# Mutating a minibinder, trial by trial

The target is the Activator of Hsp90 ATPase homologue 1/2-like C-terminal domain-containing protein from Micrococcaceae.

Target sequence: MGISVRDEESGLQFSRVFDAPPEVVFACLTQPEHLTHFWARLGASAPTDDIRIDPRPGGRFETLIINNESGATYATRSVFLEVQAPNSLVWHEKHTNMTVSITLAALPAGKTLFHLHQTNVPDIVRLPRNQAGFKTTLDKLADYLHHLTQGAQQ

Starting binder sequence: MSLLEKFLKSLAESEEGKVVAEILRAWKEELEKELSEEEAKELVEELERALKSSRFKDAIPEYFAKNLGKAKTAKEKVKIILEFAKKFE

Computed backbone of the complex, before any changes:
């Protein structure tokens, strides 16, 4: 499945169709036991015990990302601005000073149109390798969702 | 191969078009049941015209995420799609 990327003065946008309904995608984005399976680029990890997420306005969203080869760590610290299950998440990232907005729109046959919009994006985040890195996070989510829904259907 | 399916395959040849094609493919079965051959032809022609604009391709995923879920029928979705496409001549 494709990933659409739009890199403009107004921000950086990613879009993708996932083979799961919005309620399932939303659960994966808001629960540590799901997040740990995909919430880091390929080659990195986000240990469950270091994920803190309280999906409500003013709630924390914090992770520790570990590079699997070097062991280098990177802390993420965010605060939710808006949460509307199962369709919308908005948070402000203190570590990048970005705002991230996610919309999950239902499509037929139990699918979701995922749309993510980052504003106030630092130049380093706009680098092609970092955009490619986030695409791998979305690929990991697609794979994880596929395993979840296939297990439930069998 | 249906007119809509041929269009969707052509649209999916670019990375930007793939996501738009996947969105439209999700409704393909419903659209083929509800649209006449002439309505489907009009939809495809309008979208082909608008797809000459990279701005249309770039704007579509956000627009669909915000607007197509509000429509109750395939014909309402077509109306929304056609109105949006007309802005990109």

All structures and outcomes here are computed predictions, untested by experiment.

## Trial 1

Would you expect E22->H + E62->T to destabilise the binder–target complex? Yes, it is predicted to be far less stable.

In the starting binder, E22 on helix 2 hydrogen-bonds to the target's G2 backbone and touches M1 and V17, while E62 on helix 4 rests against target H115. The variant cannot be placed reliably, and neither mutation can be blamed alone. The starting design remains the template, the best so far, on which each trial builds.

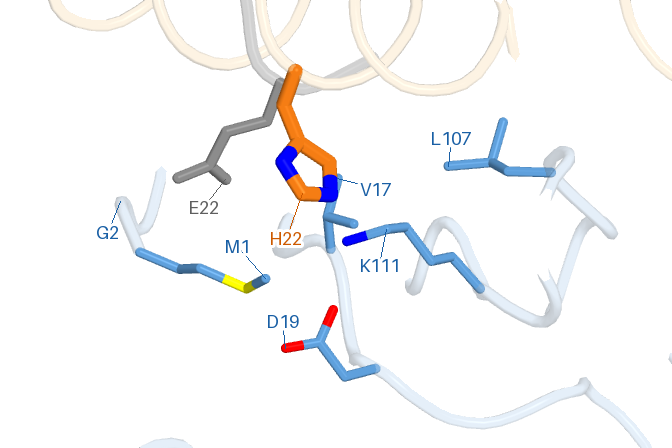
E22->H overlaid on the earlier pose near target M1, G2 and V17, with the old side chain gray, the new one orange and target residues blue. In every panel, a dashed line is a polar contact in that particular model; some don't hold up in repeat predictions, and the text doesn't count them.

## Trial 2

Which direction does predicted binding move with A26->T? Upward.

On helix 2, the binder's A26 touches only target L107. Threonine also reaches P108 and K111, so its larger, branched side chain probably fills space beside these strand residues. The variant becomes the template.

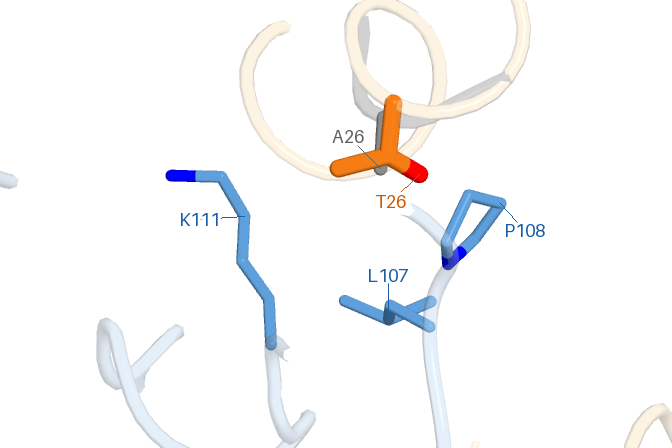
A26->T beside target L107, P108 and K111.

## Trial 3

Is the E62->Y variant's predicted binding stronger or weaker? Much weaker.

In the current template, E62 forms a salt bridge with target R6, hydrogen-bonds to Q13 and touches H115. Tyrosine yields no dependable pose, plausibly because a bulky, neutral ring cannot replace that charge pairing. The template keeps E62.

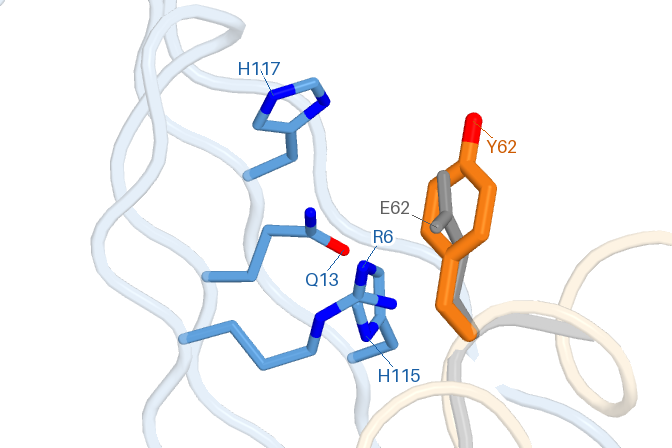
E62->Y near target R6, Q13 and H115.

## Trial 4

With W27->Y + D58->R, is binding predicted to drop? No, it is predicted to rise sharply.

On helix 2, W27 touches target P108, whereas tyrosine meets both L107 and P108. On helix 4, D58 only grazes target R6, whereas arginine lies against it, perhaps using its length to pack despite the like charges. Both mutations enter the template, with their separate contributions unknown.

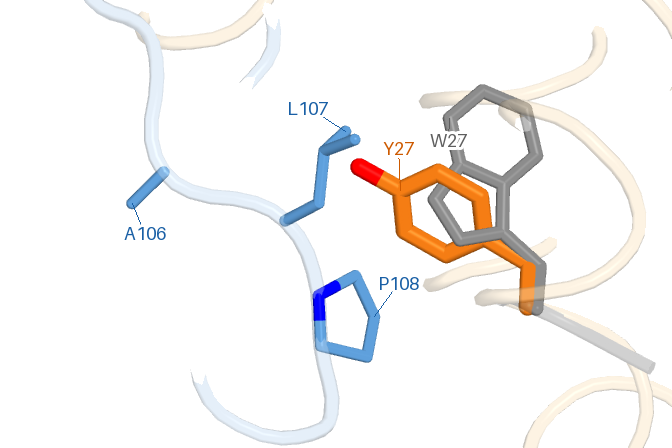
W27->Y beside target A106, L107 and P108.

## Trial 5

Would K18->H be worth keeping? No, predicted binding declines.

Both side chains touch target G2 from helix 2. Elsewhere, binder V19 and E22 lose their contacts with G2, and binder F64 leaves target L113. The shorter, stiffer histidine may seat the helix differently, but the contacts give no clear cause.

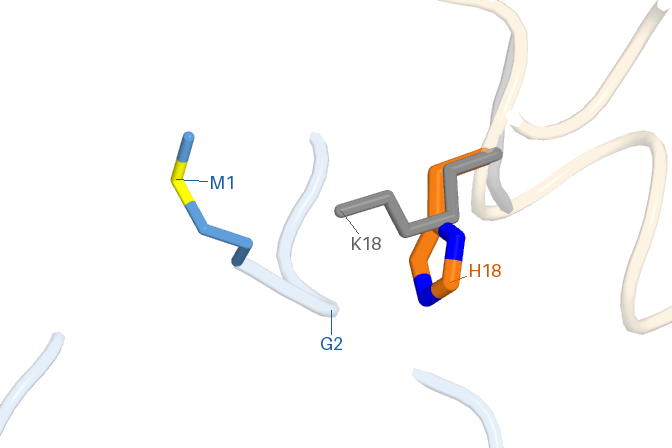
K18->H beside target M1 and G2.

## Trial 6

Would you expect V19->I + E62->Y to destabilise the complex? Yes, a large loss of stability is predicted.

On helix 2, V19 sits against target G2, I3 and S4; isoleucine instead meets S15, R16 and L113 in a shifted pose. Binder Y62 loses the links to target R6 and Q13 and merely brushes H115. Since E62->Y already fares badly alone, isoleucine's share is unclear. Neither is kept.

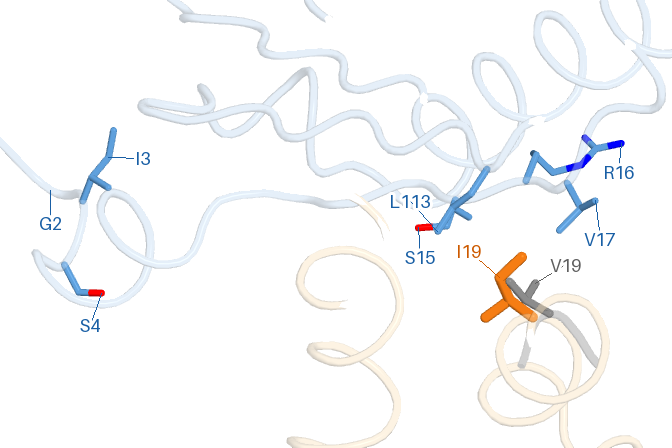
V19->I with target G2, I3, S4, S15, R16 and L113.

## Trial 7

Which way does computed binding move with T26->I + A65->G? Steeply downward.

The template's T26 touches target L107, P108 and K111, and its A65, on helix 4, touches target T103 and L113. The variant has no trustworthy pose. Isoleucine may crowd its site, or glycine may cost packing and loosen the helix. Both are discarded.

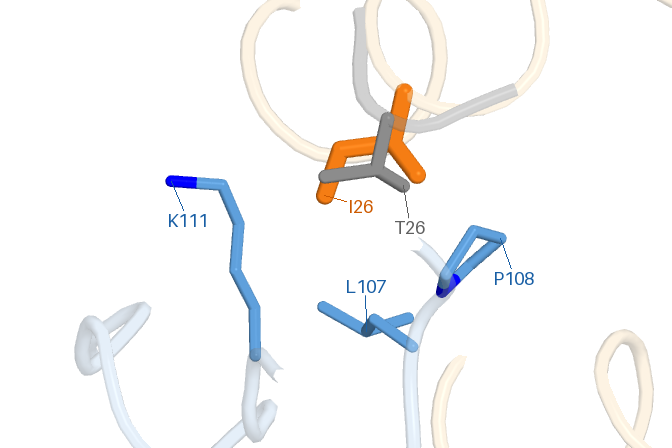
T26->I near target L107, P108 and K111.

## Trial 8

Pick the word for predicted binding with E22->D + P61->L: stronger or weaker? Weaker, by a wide margin.

Binder D22 keeps the contacts with target G2 and V17 and adds M1. On helix 4, leucine touches target S15 as proline does. Binder R58 gains a salt bridge to target E8, but binder E62 loses its links to target R6 and Q13, which may outweigh the gains. The template stands.

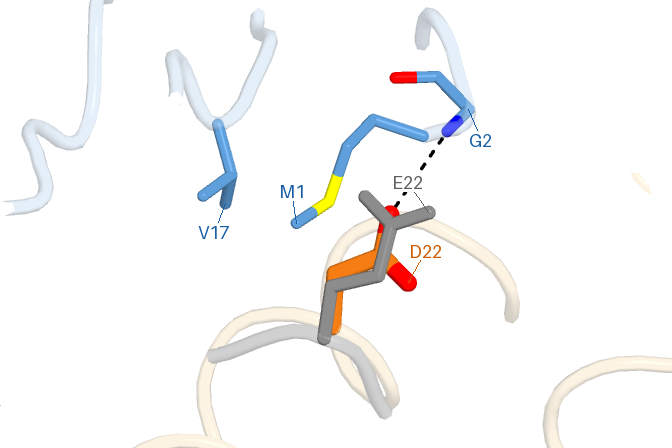
E22->D beside target M1, G2 and V17.

## Trial 9

Assume F64->H + K66->E is introduced. Is binding predicted to drop? Yes, heavily.

Both lie on helix 4, where F64 contacts target L113 and K66 has no consistent target partner. No reliable pose emerges. A polar histidine may suit that leucine poorly, though the charge reversal could also matter. Neither is adopted.

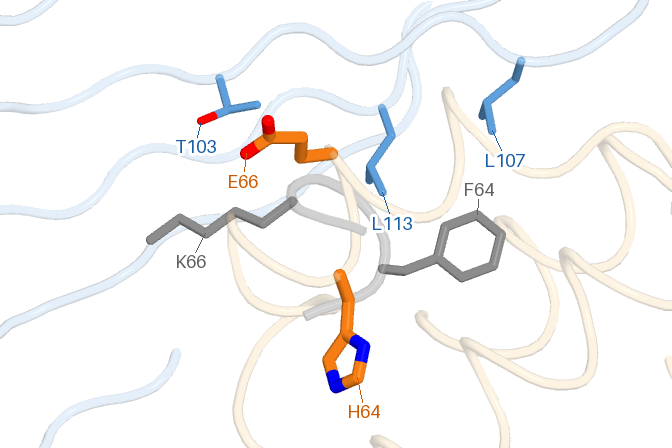
F64->H + K66->E overlaid on the earlier pose near target T103, L107 and L113.

## Trial 10

Would E62->R be worth adopting? No, modelled binding falls a long way.

Arginine still touches target H115 but loses the links to R6 and Q13. The pose shifts, and binder K18 and V19 come off target G2. A positive charge facing target R6 probably turns attraction into repulsion.

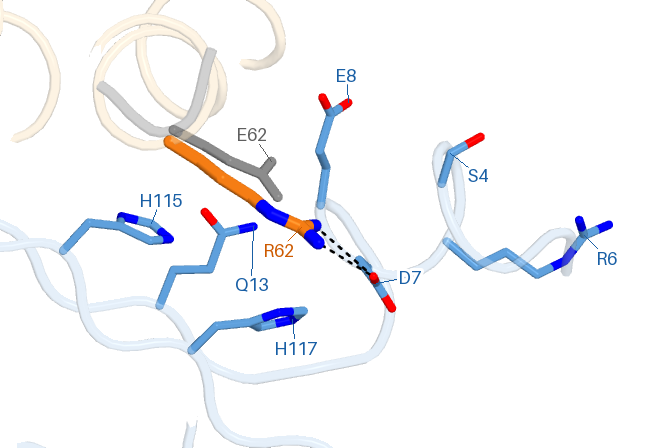
E62->R near target R6, Q13 and H115.

## Trial 11

Would you expect E22->S to destabilise the complex? No, predicted stability stays about the same.

Serine keeps the contact with target V17 but gives up the hydrogen bond to G2. Binder V19 gains target S15, while binder F64 leaves target L113. The hydrogen bond thus seems dispensable, or its loss is offset. With no clear gain, the template retains E22.

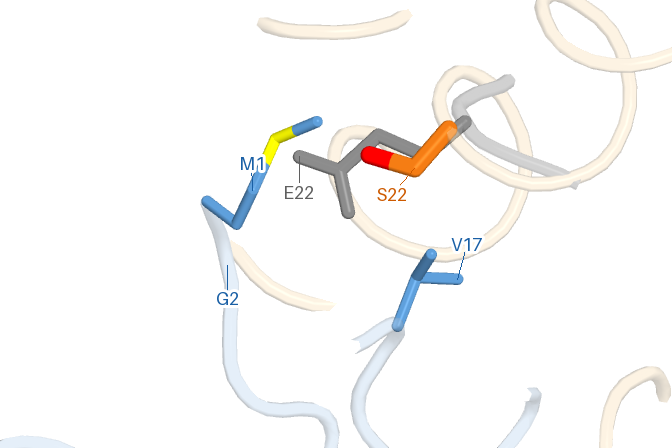
E22->S beside target M1, G2 and V17.

## Trial 12

Where does predicted binding go with V19->L + F64->R? Far downward.

The template's V19 lies against target G2, I3 and S4, and its F64 against target L113. The variant's placement is uncertain. Leucine may fit the target's loop poorly, or arginine may bring charge into a hydrophobic spot. The template is unchanged.

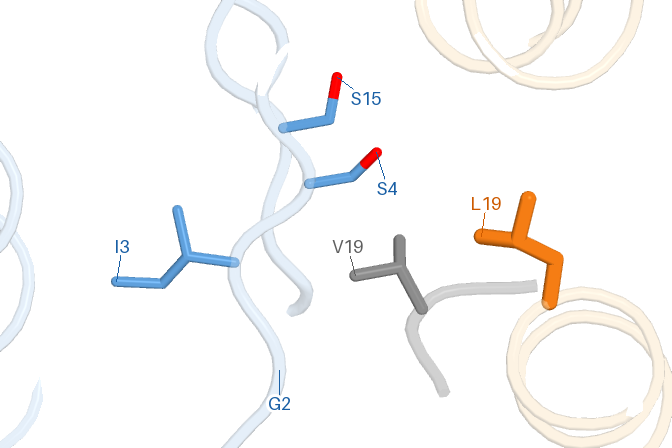
V19->L overlaid on the earlier pose near target G2, I3 and S4.

## Trial 13

Does A65->K make computed binding stronger or weaker? Weaker.

The binder's A65 nestles against target T103 and L113. Lysine appears in a different pose, touching target V90 and T99, with a backbone hydrogen bond to T99. The original site probably lacks room for a long, charged side chain, and alanine stays.

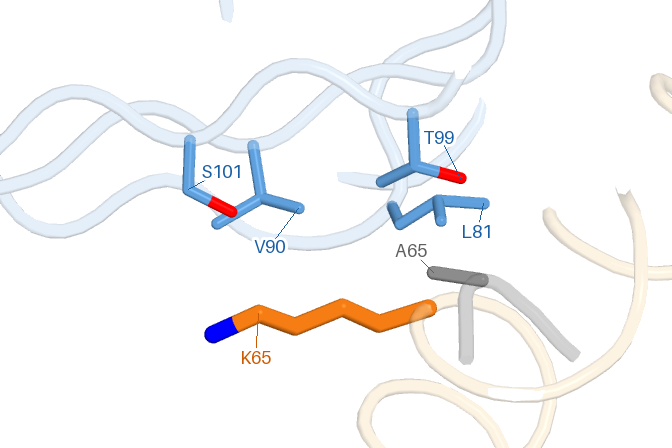
A65->K near target V90 and T99, with the old binder overlaid on the new pose.

## Trial 14

Suppose R58->Y is introduced. Is binding predicted to drop? Yes, greatly.

The binder's R58 leans on target R6, while tyrosine finds no lasting target contact. Binder E62 also trades its hydrogen bond with target Q13 for one with H115. Arginine's flexible reach may allow packing that a rigid ring cannot manage. R58 is retained.

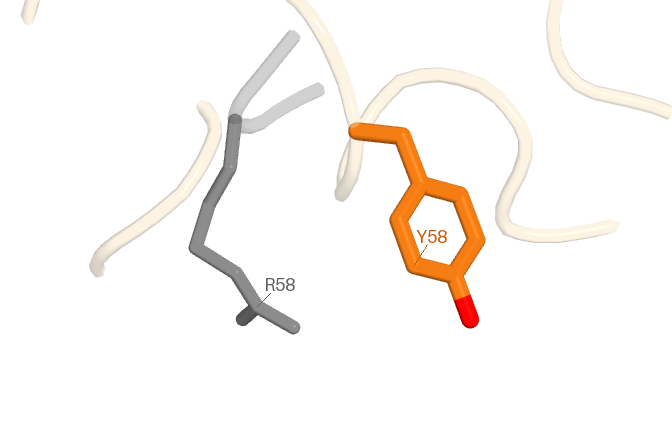
R58->Y with the old binder overlaid on the new pose and no target residue near enough to draw.

## Trial 15

Would I23->L be worth keeping? Not especially; predicted binding hardly changes.

On helix 2, I23 touches target L113, and leucine adds V17 and L107. Either hydrophobic side chain appears adequate, and the extra contacts bring no evident benefit. The template keeps I23.

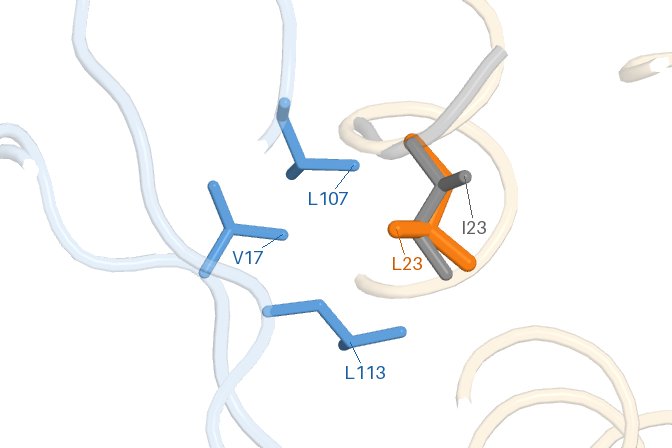
I23->L beside target V17, L107 and L113.

## Trial 16

Would you expect P61->I to destabilise the complex? Yes, it is predicted to be much less stable.

The binder's P61 sits against target S15, whereas isoleucine only skims S4, S15, L113 and H115. Binder F64 also parts from target L113. Proline's compact ring may let helix 4 settle onto the strands, which also fits the leucine variant in trial 8. Proline stays.

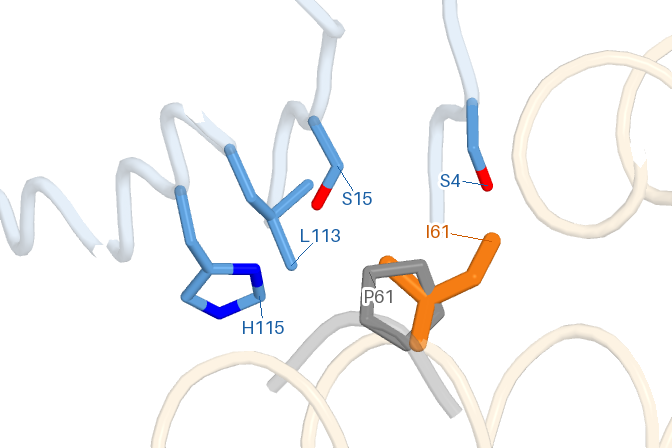
P61->I near target S4, S15, L113 and H115.

## The final design

The best design is the template from trial 4, carrying A26->T + W27->Y + D58->R and predicted to bind far better than the start.

Final binder sequence: MSLLEKFLKSLAESEEGKVVAEILRTYKEELEKELSEEEAKELVEELERALKSSRFKRAIPEYFAKNLGKAKTAKEKVKIILEFAKKFE

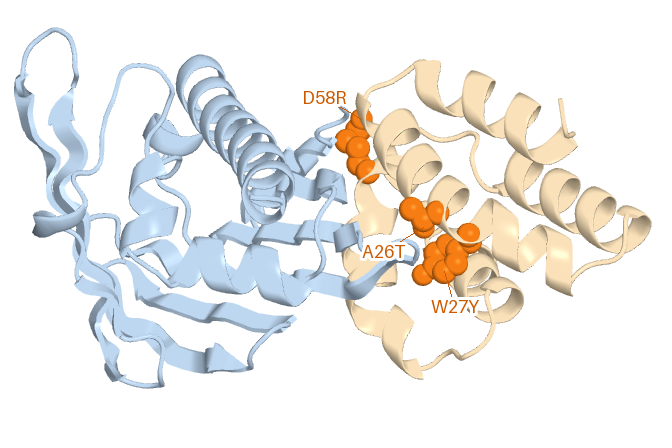
The final complex, with the target pale blue, the binder pale orange and the side chains from A26->T + W27->Y + D58->R as orange spheres.

## What this target wants from a binder

The predictions favor two helices laid across the target's strands and N-terminal loop.

On helix 4, they favor acidic E62 facing target R6 and Q13, compact P61 against target S15, long R58 beside target R6, and small A65 against target T103 and L113. Avoid tyrosine or arginine at 62, isoleucine at 61, tyrosine at 58 and lysine at 65, each of which alone lowers predicted binding.

On helix 2, they favor threonine over alanine at 26, next to target L107, P108 and K111. Aromatic Y27 shares that patch, though its benefit is seen only together with R58. Position 23 accepts isoleucine or leucine, position 22 accepts glutamate or serine, and position 18 prefers lysine to histidine.

The binder's hydrophobic V19 and F64 are sensible to keep, although their replacements appear only in paired mutations.